# Mutations in a minibinder against ubiquitin-like-specific protease 1A

The target was ubiquitin-like-specific protease 1A from Apostasia shenzhenica.

Target sequence: MKSWKSKSLFYLKDISEASIAAADFLMAPIHNKSHWTLLVCELKSKNWIIYDSIPGQPHKGIVRQLIMALHKECIPFQKLNTKAWSLVSPDVLPRQSNNDDCGIFVIKYMKHLLNCSDSESEWMWRDYLHWQSEMNLFRAEIAYDLIKFGQKLV

Starting binder: MSFFEKIVKATYILLKKYNKNKKQLKIIFVFVDDDLSDEEVEEIKKAIKKVNDFVDEENKKKKKKK

A model of the two together, with the target as the first chain:
């Protein structure tokens, strides 16, 4: 409880009732104890989904605490009763085979979810269990995009 | 560039580059660690602001092309 400090939620723009009602997804990259996971709220299905690239990692406890904190801090989540929504984890999911790539897996999960249709849940993951072998190329793609992005910020 | 800043920037690049299904998306960044310094937190906030400004500028360019 007291570990929830002002540092826990850095980007809460447009958490209004109108913006939540219009949204298909809320995505929350989470960093805890040197590990990255992705929490997704599917607003139309009223589900919370956690994506964790390390098999057997027990992030559900901290994610449940976050869901409660968001409900406590944000009126739109209170009005929707989001703390009562299911928290699920996909059984079939691309996983990392090392200890180093959890952040890059979070980025790739987000990319995939942006590209898939709403009706293609668990079946869409079964074809992607090889992602670990693609991470060097994906890292290079992201590095190129970050350089291009940084040039525009100067 | 810290890894937190890289994650924030990569997230917004993904939103612009790969949201082909035009999904309405909101993103929250969550850091549940006690070991970040106040200086590190401020650098992350600055990175988020730079990304927001970049996205706003890119959205202006898209409207101009239309």
């Amino acid at each position: 409880m007291k570990s929830w400090k002002s540092k826990s939620l850095f980007y809460l723009k447009d958490i209004s009732e109108a913006s939540i009602a219009a949204a298909d997804f809320l995505m929350a990259p989470i960093h805890n104890k040197s590990h990255w996971t992705l929490l997704v709220c599917e607003l139309k299905s009223k589900n919370w989904i956690i994506y964790d690239s390390i098999p057997g990692q027990p992030h559900k406890g901290i994610v449940r605490q976050l869901i409660m904190a968001l409900h406590k801090e944000c009126i739109p989540f209170q009005k929707l009763n989001t703390k009562a929504w299911s928290l699920v984890s996909p059984d079939v999911l691309p996983r990392q085979s090392n200890n180093d790539d959890c952040g890059i897996f979070v980025i790739k999960y987000m990319k995939h979810l942006l590209n898939c249709s709403d009706s293609e849940s668990e079946w869409m993951w079964r074809d992607y269990l090889h992602w670990q072998s693609e991470m060097n190329l994906f890292r290079a793609e992201i590095a190129y995009d970050l350089i291009k992005f940084g040039q525009k910020l100067v | 560039m810290s890894f937190f800043e890289k994650i924030v920037k990569a997230t917004y690049i993904l939103l612009k580059k790969y949201n082909k299904n035009k999904k309405q998306l909101k993103i929250i960044f969550v850091f549940v660690d006690d070991d970040l310094s106040d200086e590190e937190v401020e650098e992350i906030k600055k990175a988020i602001k730079k990304v927001n400004d970049f996205v706003d500028e890119e959205n202006k360019k898209k409207k101009k092309k239309k």

All structures and binding effects described here came from computation, not experiment.

## Trial 1: I7→M

Binder I7, in the first helix, lay against target W36 and I107. With methionine there, the modelled interface improved, and the mutant became the parent sequence. M7 kept both contacts and added target P29, G103 and V106. Its longer, flexible side chain probably reached further into this nonpolar patch.

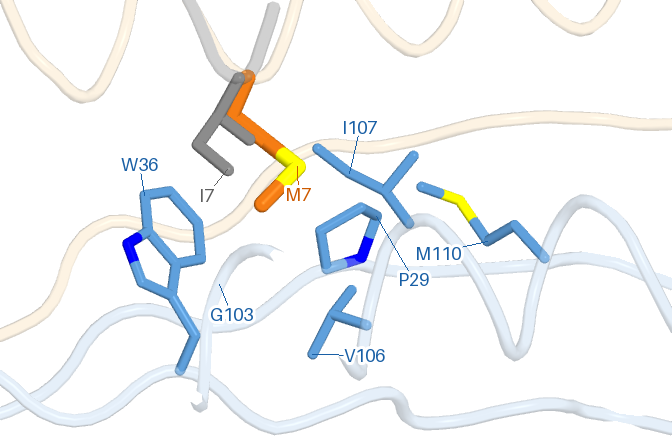
I7→M near target W36, V106 and I107, with the old side chain gray, the new one orange and target residues blue. In every panel, a dashed line is a polar contact in that particular model; the text follows the consensus of the predictions, so the two can differ.

## Trial 2: Y18→N and F29→L

Binder loop residue Y18 rested on target K111, while F29 touched target P29 and made a backbone hydrogen bond to target Y11. The double mutant ranked lower and was dropped. N18 met target L114 and hydrogen-bonded to N115, L29 traded its partners for target A28, and the binder shifted position. Neither mutation could be blamed individually.

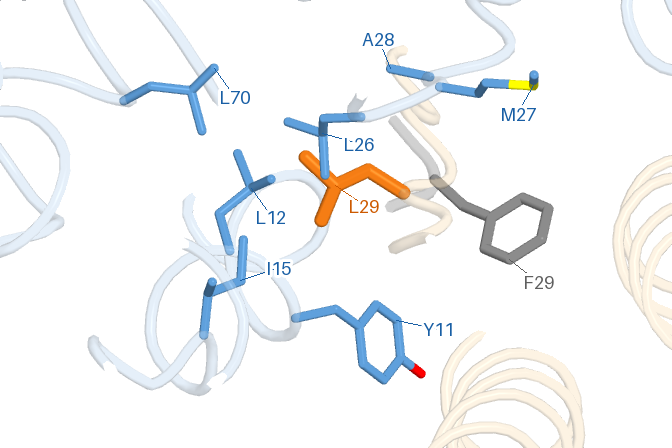
F29→L with target Y11, M27 and A28.

## Trial 3: I27→F

I27, in the binder's strand, contacted target M27. Phenylalanine left the ranking essentially unchanged and was not retained. The ring found only the same partner, so its extra bulk apparently added little.

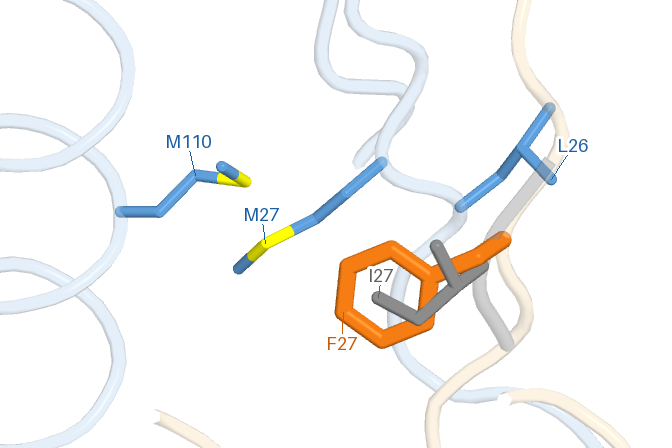
I27→F beside target L26, M27 and M110.

## Trial 4: Y18→E

Binder Y18, lying against target K111, was replaced by glutamate. This variant was predicted to bind better and became the parent sequence. E18 stayed on K111, reached target L114 and hydrogen-bonded to N115. A negative charge may have suited the neighboring lysine, although no salt bridge appeared. N18 had also reached L114 and N115, but it was uncharged and came with a second mutation.

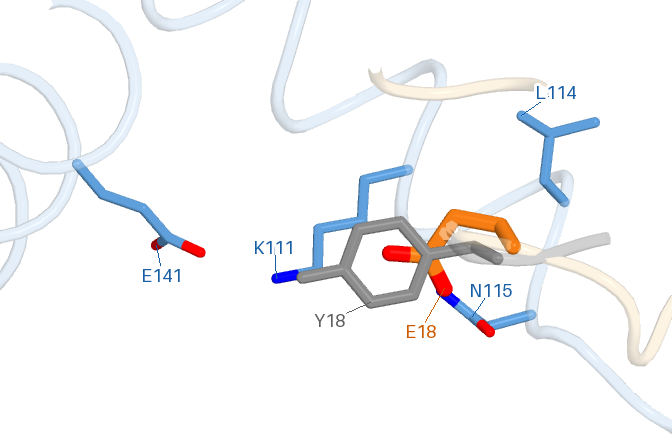
Y18→E among target K111, L114, N115 and E141.

## Trial 5: F31→L

Binder F31, in the loop after the strand, leaned on target W36. With leucine, the modelled interaction got weaker, so F31 stayed. L31 touched target H31 and made a backbone hydrogen bond to target S8, but no longer met W36. The broad aromatic ring was probably the better partner for tryptophan.

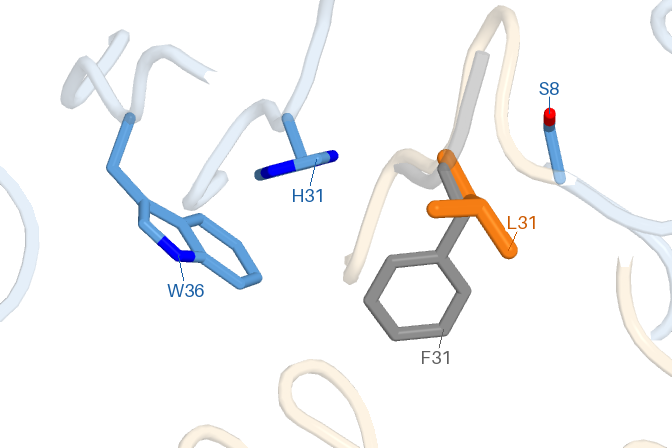
F31→L near target S8, H31 and W36.

## Trial 6: M7→V and I28→V

Binder M7 occupied the patch around target W36 and V106. Binder strand residue I28 touched target Y11, I15, L26, A28 and L70, and its backbone paired with target M27. Replacing both with valine made the modelled interface deteriorate sharply, and the pair was discarded.

V7 retained only W36, while V28 kept the backbone pairing and contacted target L12 and L26. Shorter reach at position 7 would fit the earlier gain from methionine, but the two effects were not separated.

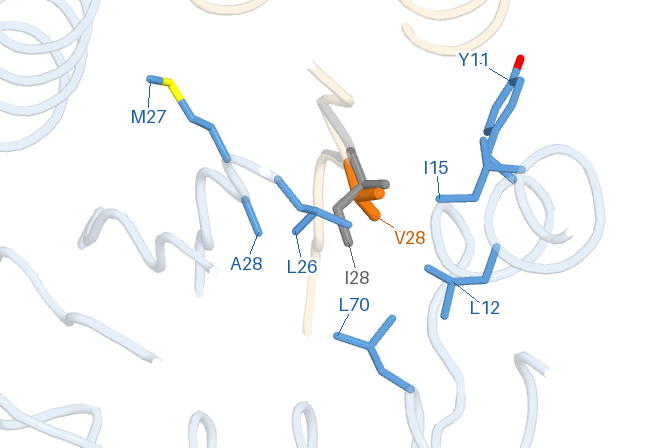
I28→V with target Y11, L26, M27 and L70.

## Trial 7: I48→R

I48, in the binder's second helix, sat against target Y11. The arginine variant ranked lower and was set aside. R48 left the tyrosine and only grazed target D14. A likely explanation was that nonpolar packing had been given up without a salt bridge in return.

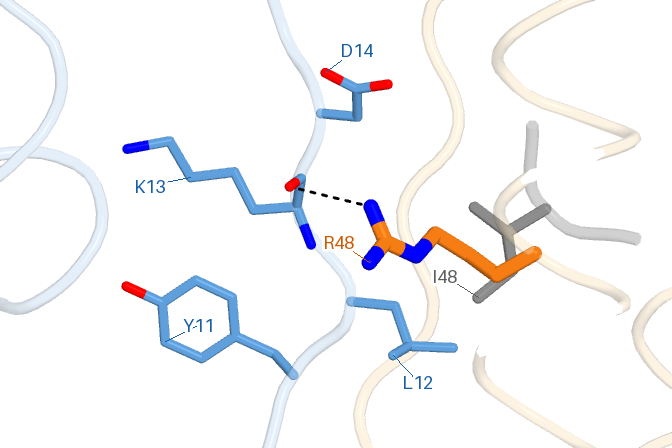
I48→R near target Y11 and D14.

## Trial 8: K26→R and K50→E

Binder strand residue K26 lay along target I15, I20 and L26, with backbone bonds to F25 and M27. K50, in the binder's second helix, brushed target F149 and L153. The pair made no appreciable difference to predicted binding and was not kept. R26 hydrogen-bonded to target S19 but lost I15 and I20, possibly an even exchange. The backbone bonds survived, and E50 remained peripheral.

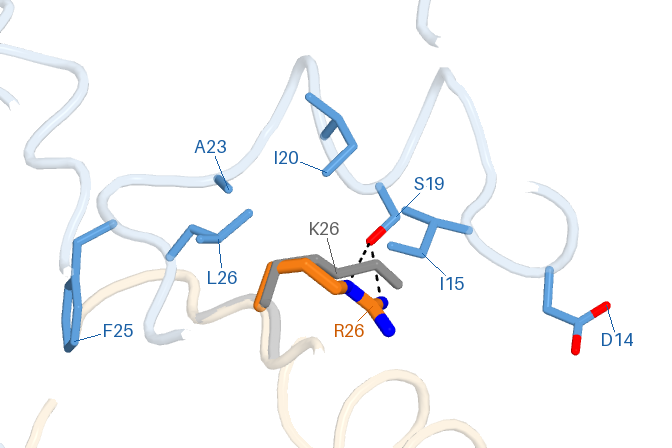
K26→R among target I15, S19, I20 and L26.

## Trial 9: F29→H and N52→H

Binder F29 rested on target P29, with its backbone bonded to target Y11, which binder N52 in the second helix also skimmed. With histidine at both positions, the design was predicted to bind worse, and the parent sequence stood. H29 preserved both interactions, and H52 had no consistent partner. These small changes did not clearly explain the decline.

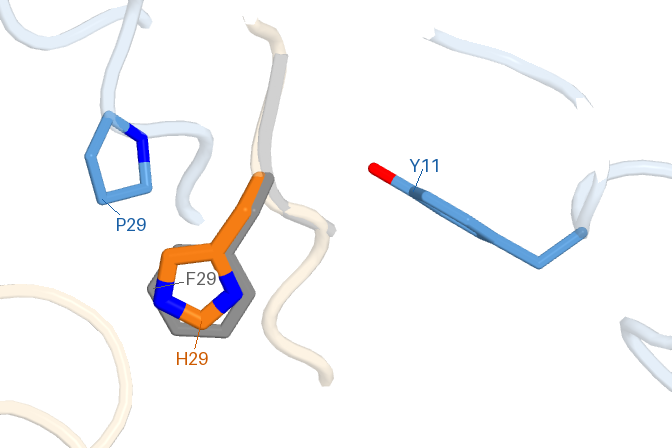
F29→H beside target Y11 and P29.

## Trial 10: Q24→I and V32→P

These mutations fell in the loops flanking the binder's strand. Q24 touched target A23 and hydrogen-bonded through its backbone to D24 and F25. V32 contacted target W4, N32 and I62 and paired with the backbone of H31. The modelled interaction got stronger, and both mutations entered the parent sequence.

I24 now lay on target L114 and P32 on target H31. The first loop slid along the target: binder K23 took over the backbone bonds of Q24, K22 settled against target D24, F25 and L114, and binder L25 faced a hydrophobic pocket around target I20. This rearrangement may have outweighed the contacts lost at position 32, though neither mutation was tested alone.

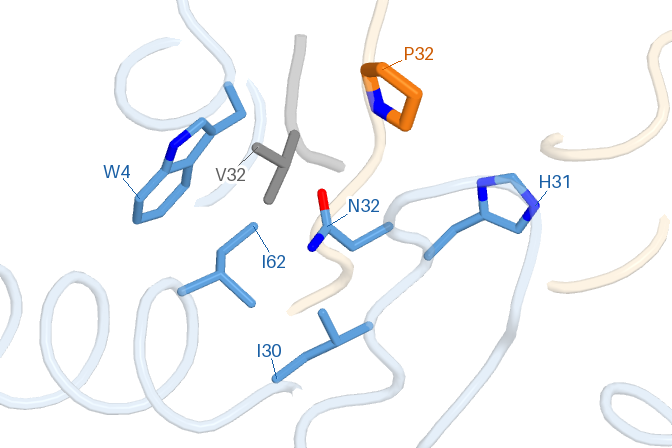
V32→P with target W4, H31, N32 and I62.

## Trial 11: I27→F

In the new parent sequence, I27 touched target M27 and P29. Phenylalanine again ranked about level and was not adopted. F27 kept M27 and exchanged P29 for target M110, apparently one nonpolar contact for a comparable one.

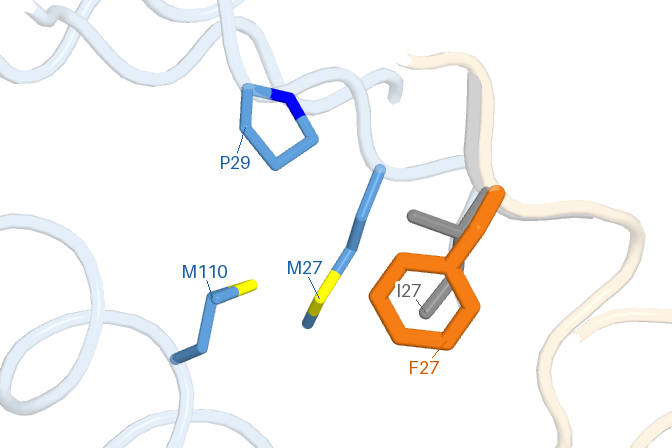
I27→F near target M27, P29 and M110.

## Trial 12: L25→I and I28→F

Binder L25 nestled among target I15, S19, I20, L43 and F77, while binder I28 met target S8, L9, L26, A28 and L70. The modelled interface held steady, and the parent sequence was retained. I25 swapped F77 for L26, and F28 gained target L12 while losing S8 and A28. Both kept their backbone bonds, and the surface seemed to accept either set of hydrophobic shapes.

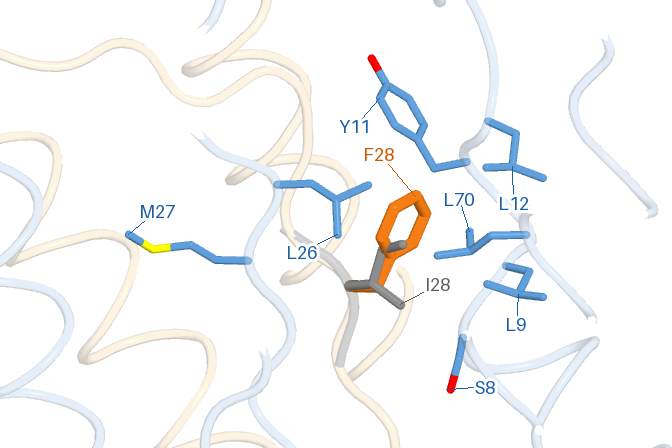
I28→F among target L9, L12, L26 and L70.

## Trial 13: L25→I

Binder L25, in the pocket bounded by target I20, L43 and F77, was next mutated alone. Predicted binding was about the same, so leucine remained. I25 again reached target L26 instead of F77, suggesting that the pocket made little distinction between the isomers.

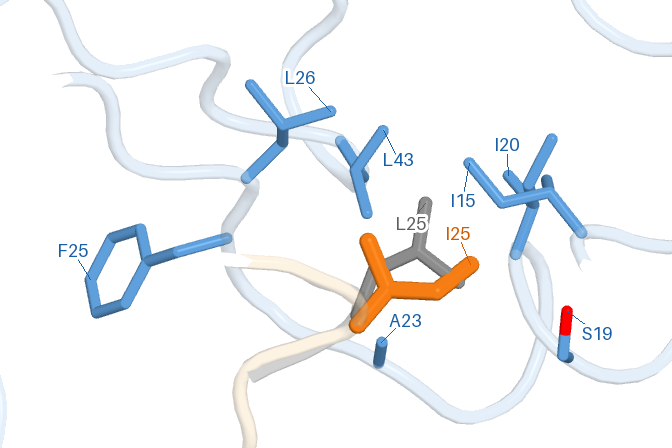
L25→I with target I15, I20, L26 and L43.

## Trial 14: I28→D

Binder I28 lay on a largely nonpolar surface that included target L9, L26 and L70. Aspartate scarcely altered the ranking and was not carried forward. D28 lost all the side-chain packing but kept its backbone pairing with target M27.

Such tolerance of a charge was surprising. The backbone may have mattered most here, or new contacts, including binder F31 with target W36, may have compensated. The result also pointed toward position 7 as the cause of the loss in trial 6, although the parent sequence had since changed.

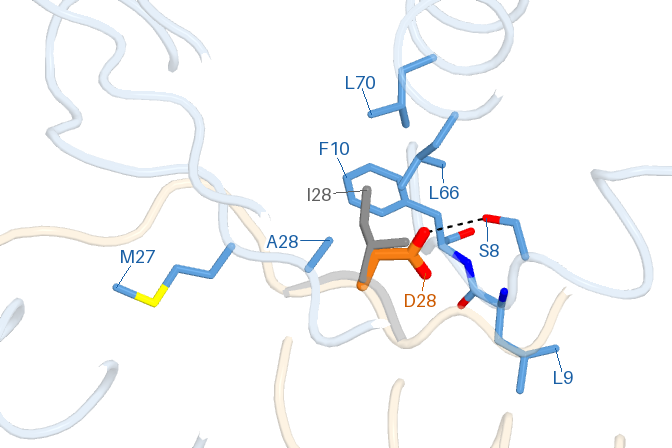
I28→D near target L9, M27, L66 and L70.

## Trial 15: A10→Q

A10, in the binder's first helix, made only glancing contact with target I107, I142 and L146. With glutamine, the modelled interaction was much as before, and alanine stayed. Q10 packed against I107 and I142, but binder K9 and Y12 lost target F149, perhaps cancelling any benefit.

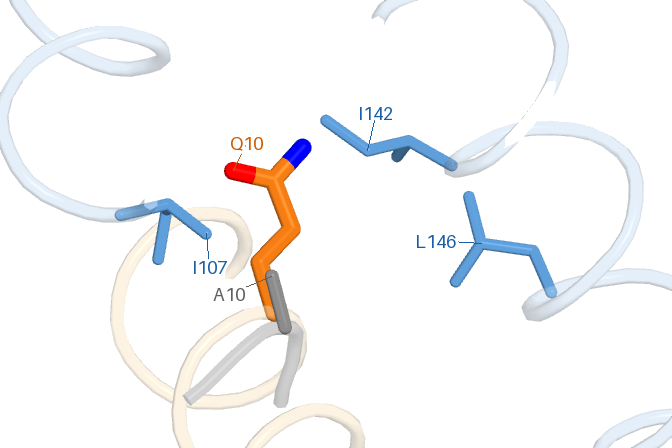
A10→Q beside target I107, I142 and L146.

## Trial 16: K49→L

K49, in the binder's second helix, lightly touched target F10. The leucine variant ranked alongside the parent sequence and did not replace it. L49 settled on F10 while binder I48 lost that contact, so the packing seemed to have been merely redistributed.

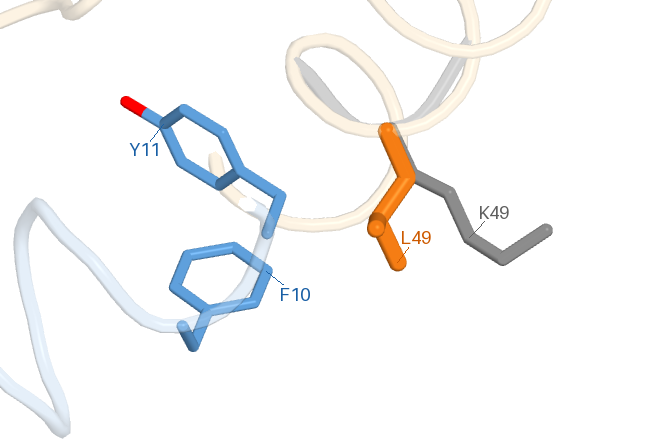
K49→L near target F10 and Y11.

## The final design

The best design was that of trial 10, carrying I7→M, Y18→E, Q24→I and V32→P. It ranked far higher than the starting binder, and its interface was predicted with confidence.

Final binder: MSFFEKMVKATYILLKKENKNKKILKIIFVFPDDDLSDEEVEEIKKAIKKVNDFVDEENKKKKKKK

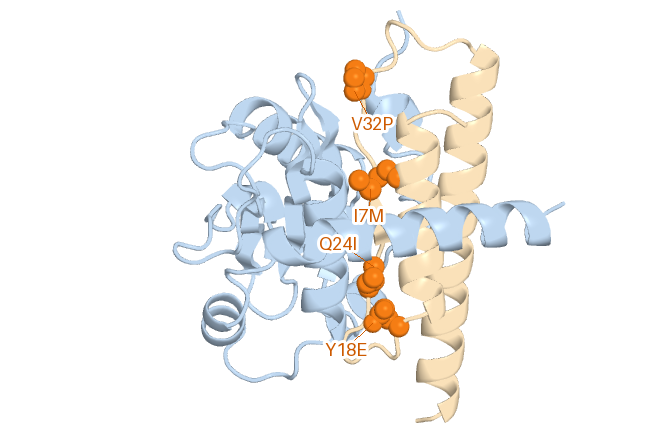
The whole final complex, with the target pale blue, the binder pale orange and side chains that differ from the start as orange spheres.

## What the predictions favored for this target

The predictions favored a binder helix covering the target's hydrophobic surface from W36 to F149, with an extended segment pairing with the backbone from target F25 to H31. Binder position 7 did best with long, nonpolar methionine against target W36, V106 and I107. Position 18 preferred glutamate near target K111 and N115, position 31 phenylalanine over leucine, and position 48 isoleucine over arginine against target Y11. Isoleucine at 24 and proline at 32 were favored as a pair.

Binder positions 25 and 27 accepted alternative hydrophobic residues, and position 28 even tolerated aspartate with its backbone pairing intact. Added packing at 10 or 49 brought no predicted gain. Besides leucine at 31 and arginine at 48, the changes to avoid were shortening position 7 and replacing binder F29, though the evidence against these last two came only from double mutants.